# Minibinder variants against a Sedimenticola cytochrome c5 family protein

The target was a cytochrome c5 family protein from Sedimenticola sp.

Target sequence: MKKTIIALAAAGMVVFGMNAQARSGEDIYKTVCKNCHDAPMAAGVMAPEIGNKEQWAPRIAKGKDALYDVALHGSKVNPAMVARGTCADCSDDELKAAVDYMIDKSK

Starting binder sequence: GERRELFREMRRELERMIEAARRAYLVFKERGHEYAEYFDDYYKFFRRQLRRLERLEEPDDIDEEELRQLYERMRFNMMIYRLAMRKAMRRLR

Predicted structure:
């Protein structure tokens, strides 16, 4: 069954090549955002630290759309928080998922 | 020795960053731009780090690995600050 073997390999290839699913918010956070948003670096770069409810409460109160806008377009008050968190290959949905992850950990 | 040179390098860089942050603060404050508060925060932060470094200058107060880790964190903070400064200066055009 030549086609069955090719189908398993093609399914494996399809899974690897066609199943390039969006990375989770946690994965994006850990690879892109963590360098500035984790302790101990956050304080030294004037970033809100993940898990810090006091720092995040006023930001969360602005609403998710405002936080997504900062992630996508950069901060108007902190020039170090650049558009897309420096991630050129992140999709908008991936960046929003990273924001959701940080909110979830920080409320 | 190597410890003394590391302290000299760290102090020199901190003094440079403090002065740069002070100047940036004044520029953006004169313009009423929200970046003024960011650079004031950095000014205060770098001044605190300089005072911390001056307290640690005694050779026996901090081990060499702790000093190296402090130096590396400071370099990262300074790298981010320089990026922020370049972006902020483009807004003055």

Every structure here was computed rather than measured, so each effect on binding is a prediction.

## Helix 2 along target Met46 and Val77

The first variant carried E34Y, in binder helix 2, where Glu34 had rested against target Val77. It was predicted to be a weaker binder than the starting design, which remained the current lead. No reliable pose emerged, so contacts could not explain the loss.

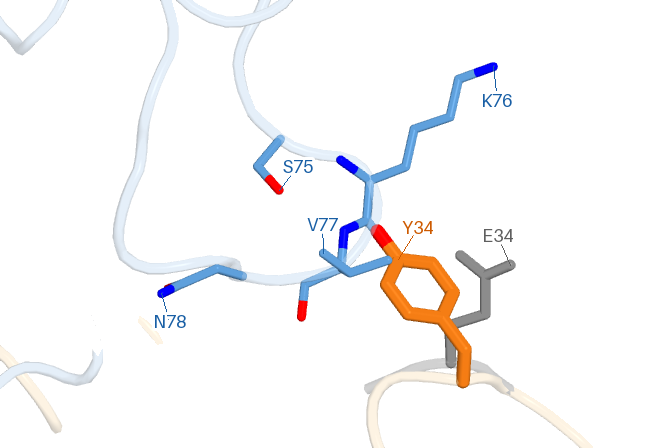
E34Y laid onto the earlier pose near target Ser75 to Asn78, with the old side chain gray, the new one orange and target residues blue. Throughout, dashed lines are the polar contacts of just the one model drawn; some don't hold up in repeat predictions, and the text doesn't count them.

Y38F removed the hydroxyl from binder Tyr38, which lay against target Met46, Asn78 and Pro79. The model expected binding to hold, and the mutation was not kept. Phe38 retained those partners and added target Ala80, suggesting that the ring did most of the work.

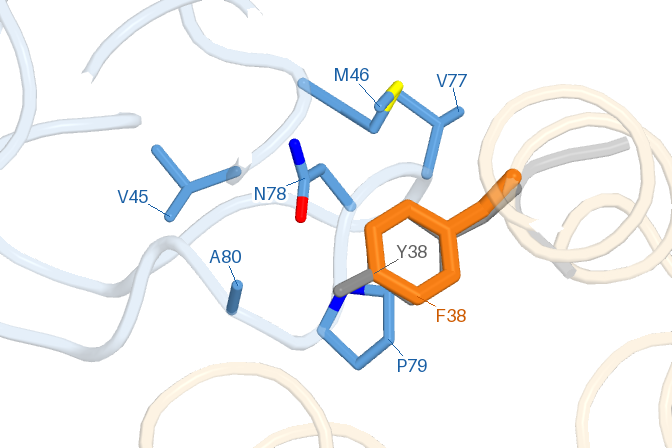
Y38F among target Val45, Met46 and Val77 to Ala80.

F39Y and F45W enlarged two binder aromatics. Phe39 had no consistent target contact, while Phe45 touched target Gly44 and Met46. With both mutations, the complex was predicted to form less readily, and they were dropped. The variant could not be placed with confidence. Tryptophan may have been too large for this surface, but neither change was tested alone.

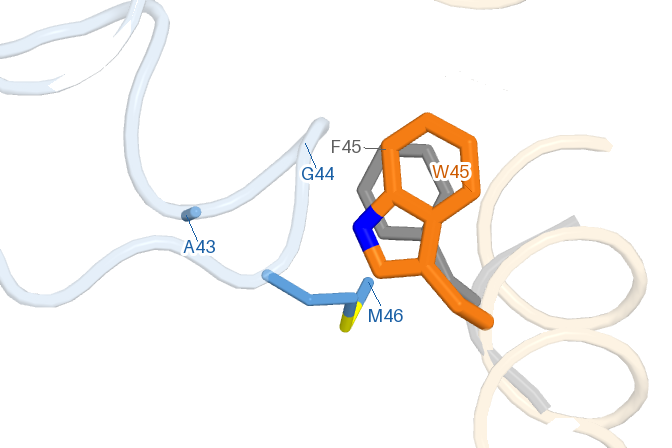
F45W laid onto the earlier pose beside target Ala43, Gly44 and Met46.

## Both helices around target Pro79

The next variant combined E34G, Y38Q, Y42E and A88E. Binder Glu34 had touched target Val77, and Tyr38 had met target Met46, Asn78 and Pro79. Binder Tyr42 had hydrogen-bonded to the target Gly44 backbone and leaned on Val45 and Met46, while Ala88, in binder helix 3, sat against target Pro79. The variant was a weaker predicted binder than the current lead and was set aside. Its pose was uncertain. Lost aromatic surface, a helix-loosening glycine or added charge beside nonpolar residues could each have contributed.

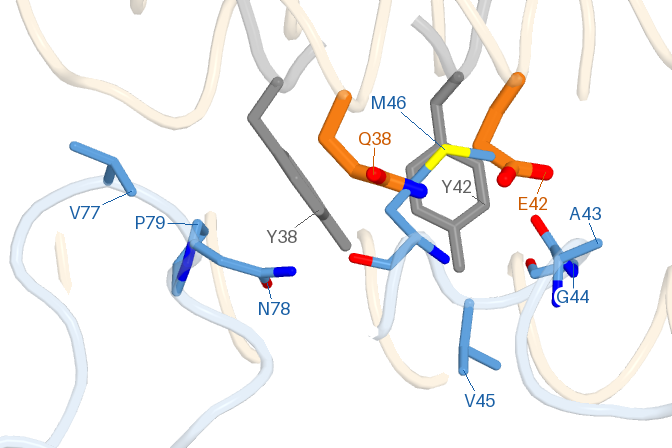
Y38Q and Y42E laid onto the earlier pose near target Ala43 to Met46 and Val77 to Pro79.

E34L, L83Y, A84K and A88I came together. Binder Glu34 had contacted target Val77, and Leu83 had no steady partner. Both alanines had touched target Pro79, with Ala84 also reaching target Ala80. The model expected binding to fall, so the current lead stood. No dependable pose was found, though larger side chains at the alanine sites may have held the helix away from the target loop.

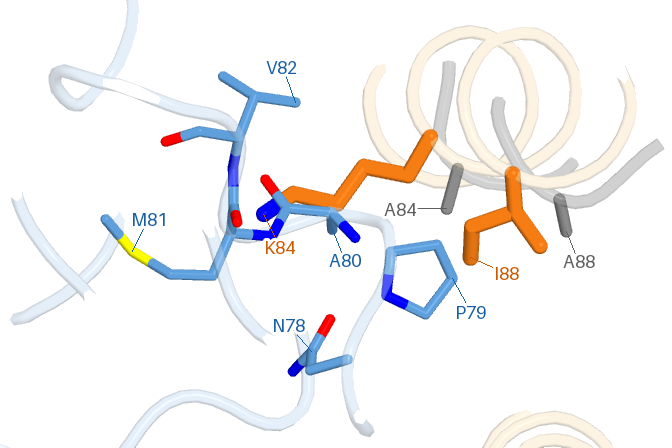
A84K and A88I laid onto the earlier pose beside target Asn78 to Val82.

## Around target Gly44

N77L replaced binder Asn77, a helix 3 residue touching target Gly44, with a nonpolar side chain of similar size. Upon this mutation, the modelled complex formed less readily, and the change was not retained. The binder's placement was unresolved, leaving the cause unclear.

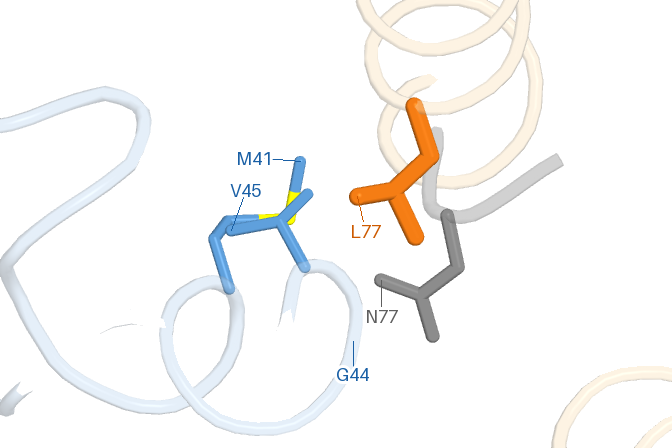
N77L near target Met41, Gly44 and Val45.

Y42S shortened binder Tyr42, which had hydrogen-bonded to the target Gly44 backbone and lain against Val45 and Met46. The variant was predicted to be a stronger binder and became the current lead. Ser42 only grazed target Met46, so its own contacts did not explain the gain. Removing the ring may have let neighboring residues settle more favorably. The earlier Y42E had also removed it, but added a charge and came with other mutations.

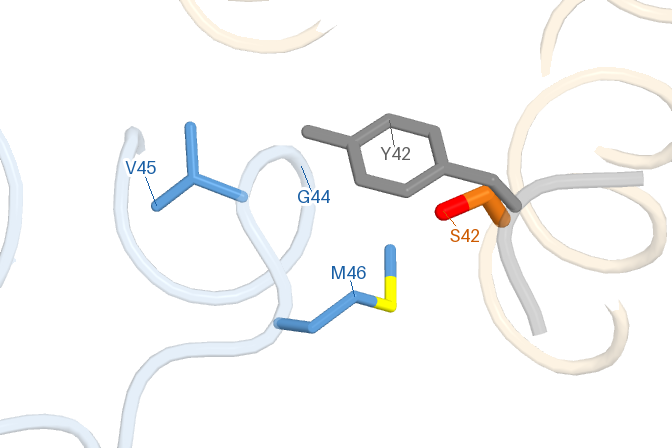
Y42S beside target Gly44, Val45 and Met46.

## Helix 3 and its neighbors, from target Pro40 to Val82

R73A trimmed binder Arg73, which had lain against Pro40 and Met41 in a target helix. The model expected binding to fall sharply, and arginine stayed. No convincing pose remained. Alanine probably lacked the reach of arginine, whose long chain can cover nonpolar surface while its charged tip stays in water.

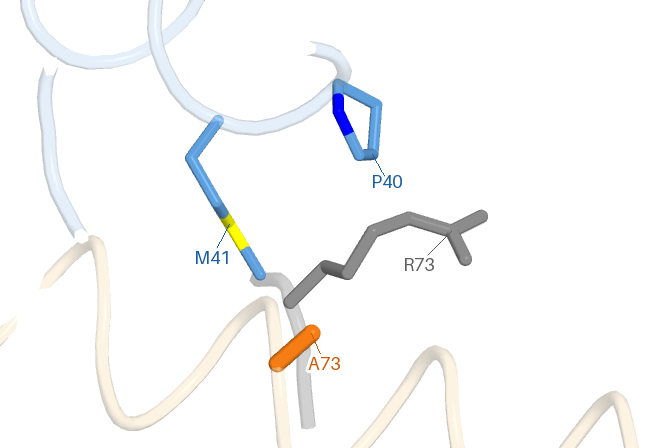
R73A laid onto the earlier pose beside target Pro40 and Met41.

Another variant joined D41N, I80V, A84L and K87Q. Binder Asp41 had touched target Met46, Ile80 target Val45, Ala84 target Pro79 and Ala80, and Lys87 target Pro79. The complex was predicted to form far less readily, and all four were discarded. Without a trustworthy pose, no single cause stood out. Thinner packing at binder position 80 and crowding at 84 were both plausible.

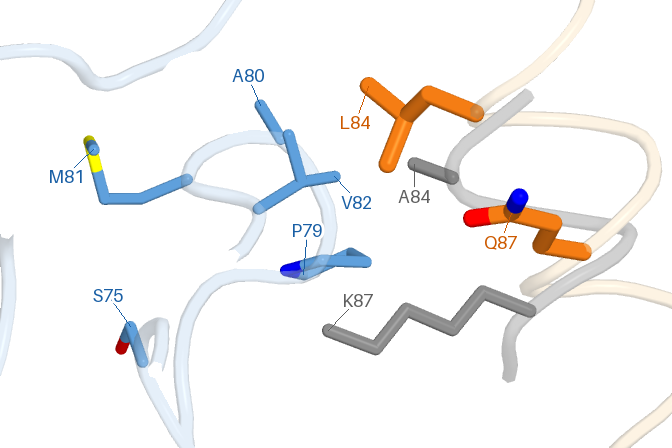
A84L and K87Q near target Ser75 and Pro79 to Val82.

D41E, N77Y, I80Y and A88L enlarged binder residues that had contacted target Met46, Gly44, Val45 and Pro79, respectively. This variant was a much weaker predicted binder than the current lead and was not pursued. It had no well-defined pose. The combined bulk may have exceeded the room between the two proteins.

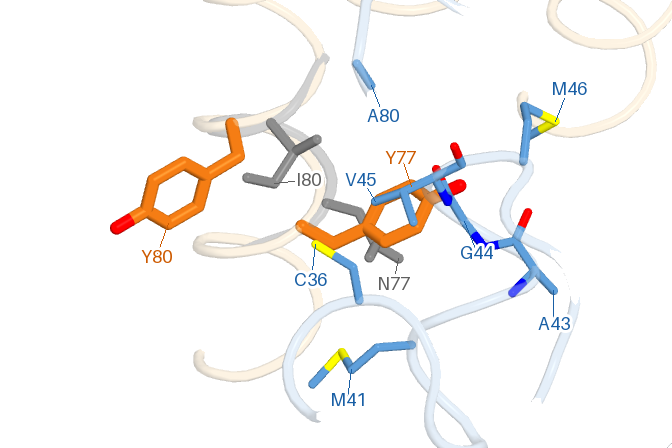
N77Y and I80Y laid onto the earlier pose near target Cys36, Met41, Ala43 to Met46 and Ala80.

R73F put an aromatic ring where binder Arg73 met target Pro40 and Met41. The model expected a steep fall in binding, and the current lead was unchanged. The pose was again unreliable. Taken with R73A, this suggested that a nonpolar side chain was not enough, and that arginine's length, flexibility or charge mattered.

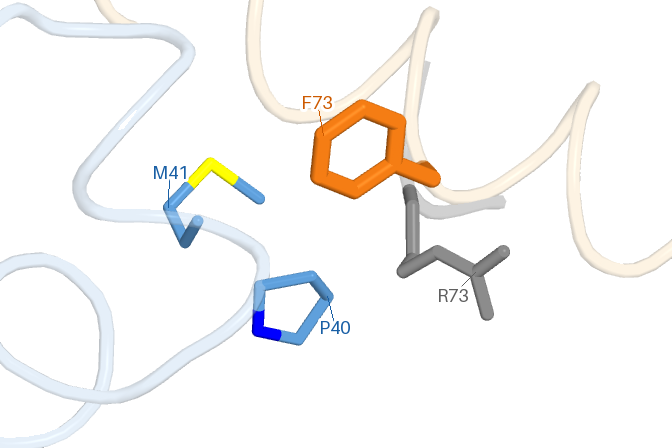
R73F beside target Pro40 and Met41.

F45Y, L56M, L83R and K87R were introduced together. In the current lead, binder Phe45 rested on target Ala43, Gly44 and Met46, and Lys87 on target Pro79, while neither leucine made steady contact. The modelled complex formed more readily, and all four mutations were carried forward. Tyr45 kept the same partners, and Met56 and Arg83 had no regular contact with the target. Arg87 hydrogen-bonded to the target Pro79 backbone and touched Val82. A guanidinium group suits the exposed carbonyls of a loop, which could explain the gain, but no variant isolated it.

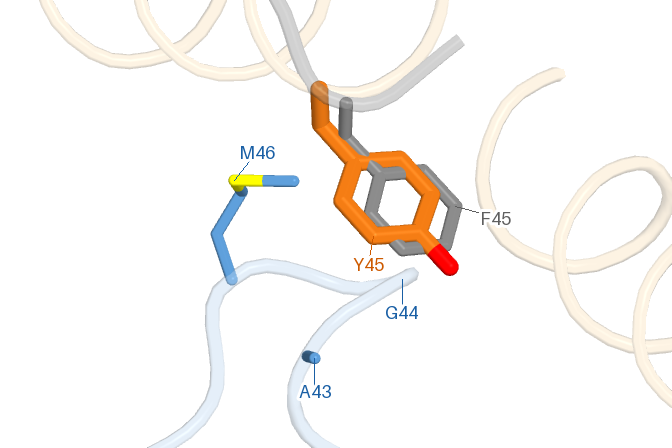
F45Y against target Ala43, Gly44 and Met46.

R73F was then applied to the new lead, again replacing the binder arginine that faced target Pro40 and Met41. The variant was predicted to be a far weaker binder and was dropped. It gave no credible pose, and the changes elsewhere had apparently not relieved the need for Arg73.

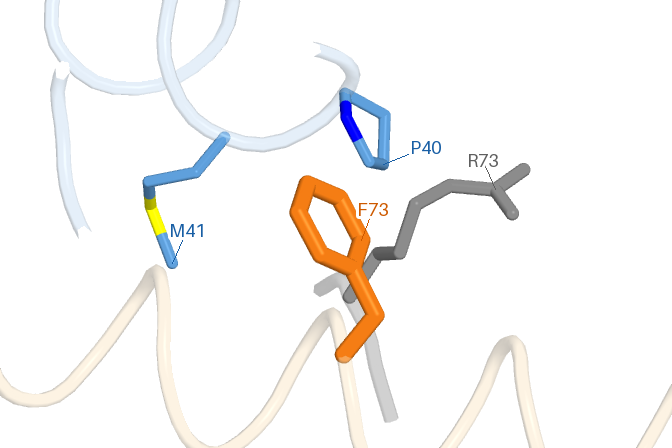
R73F with target Pro40 and Met41.

## The target loop around Val77 and the patch at Gly44

Y38F was revisited, with binder Tyr38 still against target Met46, Asn78 and Pro79. The model expected binding to stay about level, so tyrosine remained. Phe38 again added target Ala80 to its partners, a contact that seemed to be worth little here.

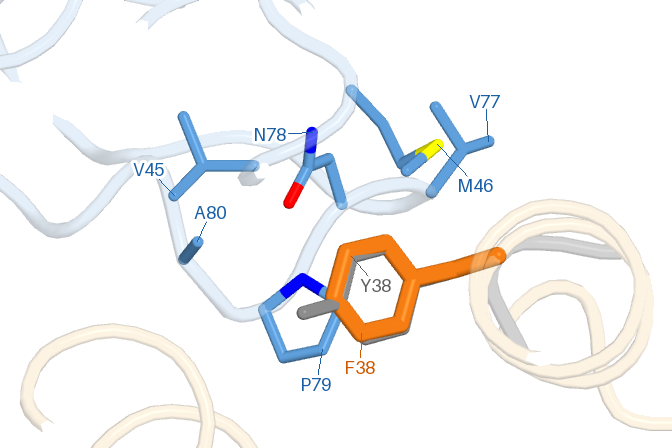
Y38F near target Val45, Met46 and Val77 to Ala80.

E34D was paired with N77L, at binder positions that had touched target Val77 and Gly44, respectively. The complex was predicted to form more readily, and this variant became the current lead. Asp34 stayed against target Val77, Leu77 reached target Met41 as well as Gly44, and binder Tyr38 picked up target Ala80. Leucine is a natural nonpolar partner for methionine, yet N77L alone had lowered predicted binding in the starting design. Intervening changes such as Y42S may have made room for it, or E34D may have supplied the gain.

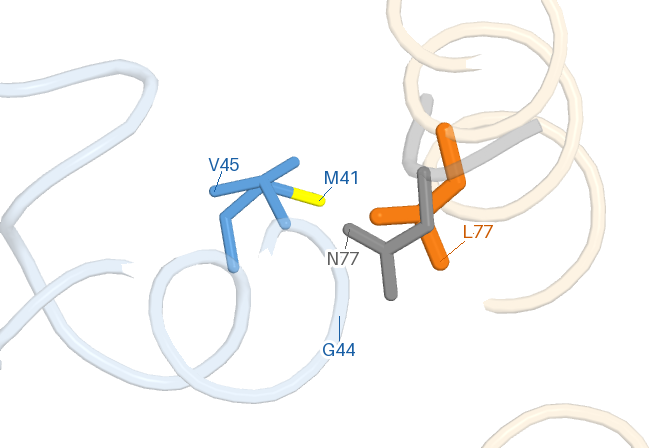
N77L beside target Met41, Gly44 and Val45.

Y35H placed a smaller, more polar ring at binder Tyr35, which had covered target Lys76, Val77 and Pro79. The model expected binding to fall substantially, and the mutation was not kept. His35 hydrogen-bonded to the target Val77 backbone and still touched Pro79, while binder Arg91 gained a hydrogen bond to the target Ser75 backbone. These bonds apparently could not make up for the lost packing against target Lys76 and Val77.

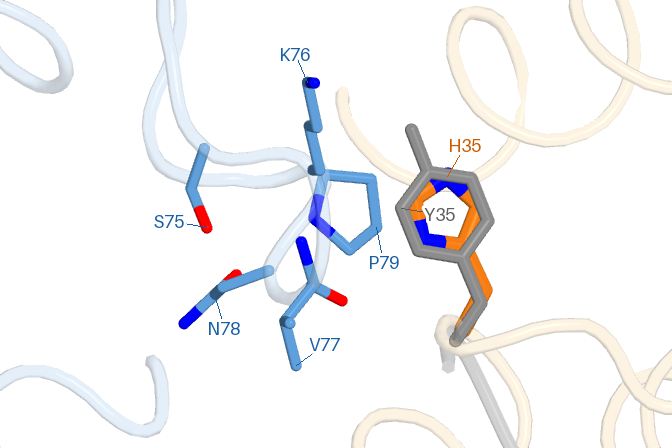
Y35H beside target Ser75 to Pro79.

Y38F was tried on the current lead, where binder Tyr38 now contacted target Met46, Asn78, Pro79 and Ala80. The modelled complex formed more readily, and the mutation was kept. Phe38 had the same partners, so contacts did not explain the gain. The hydroxyl may have become more costly to bury in this background than in the two where its removal had made little difference.

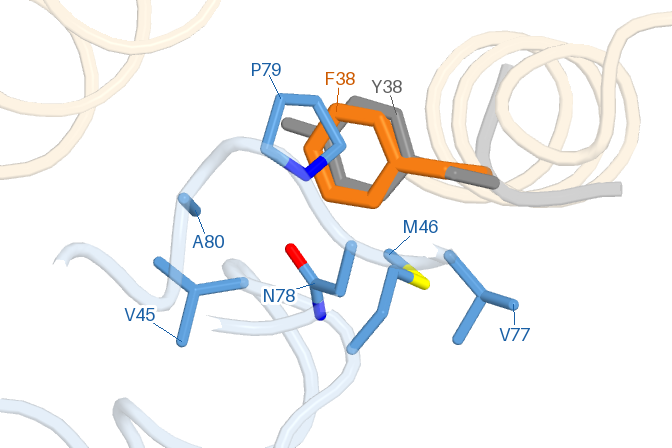
Y38F with target Val45, Met46 and Val77 to Ala80.

## The whole interface

That last variant was the best overall, with far stronger predicted binding than the start. It carried E34D, Y38F, Y42S, F45Y, L56M, N77L, L83R and K87R.

Final binder sequence: GERRELFREMRRELERMIEAARRAYLVFKERGHDYAEFFDDSYKYFRRQLRRLERMEEPDDIDEEELRQLYERMRFLMMIYRRAMRRAMRRLR

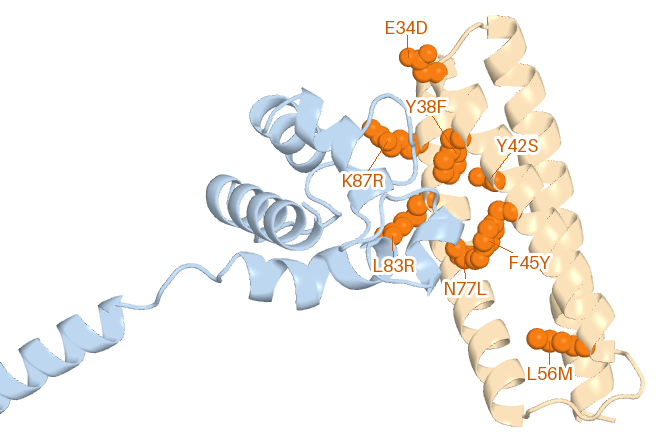
The final complex, with the target pale blue, the binder pale orange and side chains that differ from the start as orange spheres.

The final interface was modelled with confidence. Binder Arg87 hydrogen-bonded to the backbones of target Ser75, Asn78, Pro79 and Met81. Binder Tyr81 bonded to the target Gly44 backbone, as Tyr42 once had. Binder Phe39 now touched target Pro79, and Phe76, which was never varied, lay against target Asn35, Cys36 and Met41.

At the target loop around Pro79, the predictions favored a binder with tyrosine at 35 and phenylalanine at 38, accompanied by aspartate at 34, small alanines at 84 and 88, and an arginine at 87 reaching the backbone. Along target Pro40 to Met46, they favored arginine at binder position 73 and a small serine at 42, accompanied by tyrosine at 45 and aliphatic residues at 77 and 80. Support for the accompanying residues came from combined mutations, and Leu77 was favored only in company with other changes.

The predictions argued against alanine or phenylalanine at binder position 73, histidine at 35 and tyrosine at 34. Less directly, they disfavored tryptophan at 45 and added bulk at 80, 84 and 88. Overall, they favored side chains sized to fit this largely nonpolar surface, with backbone hydrogen bonds that did not come at the expense of that fit.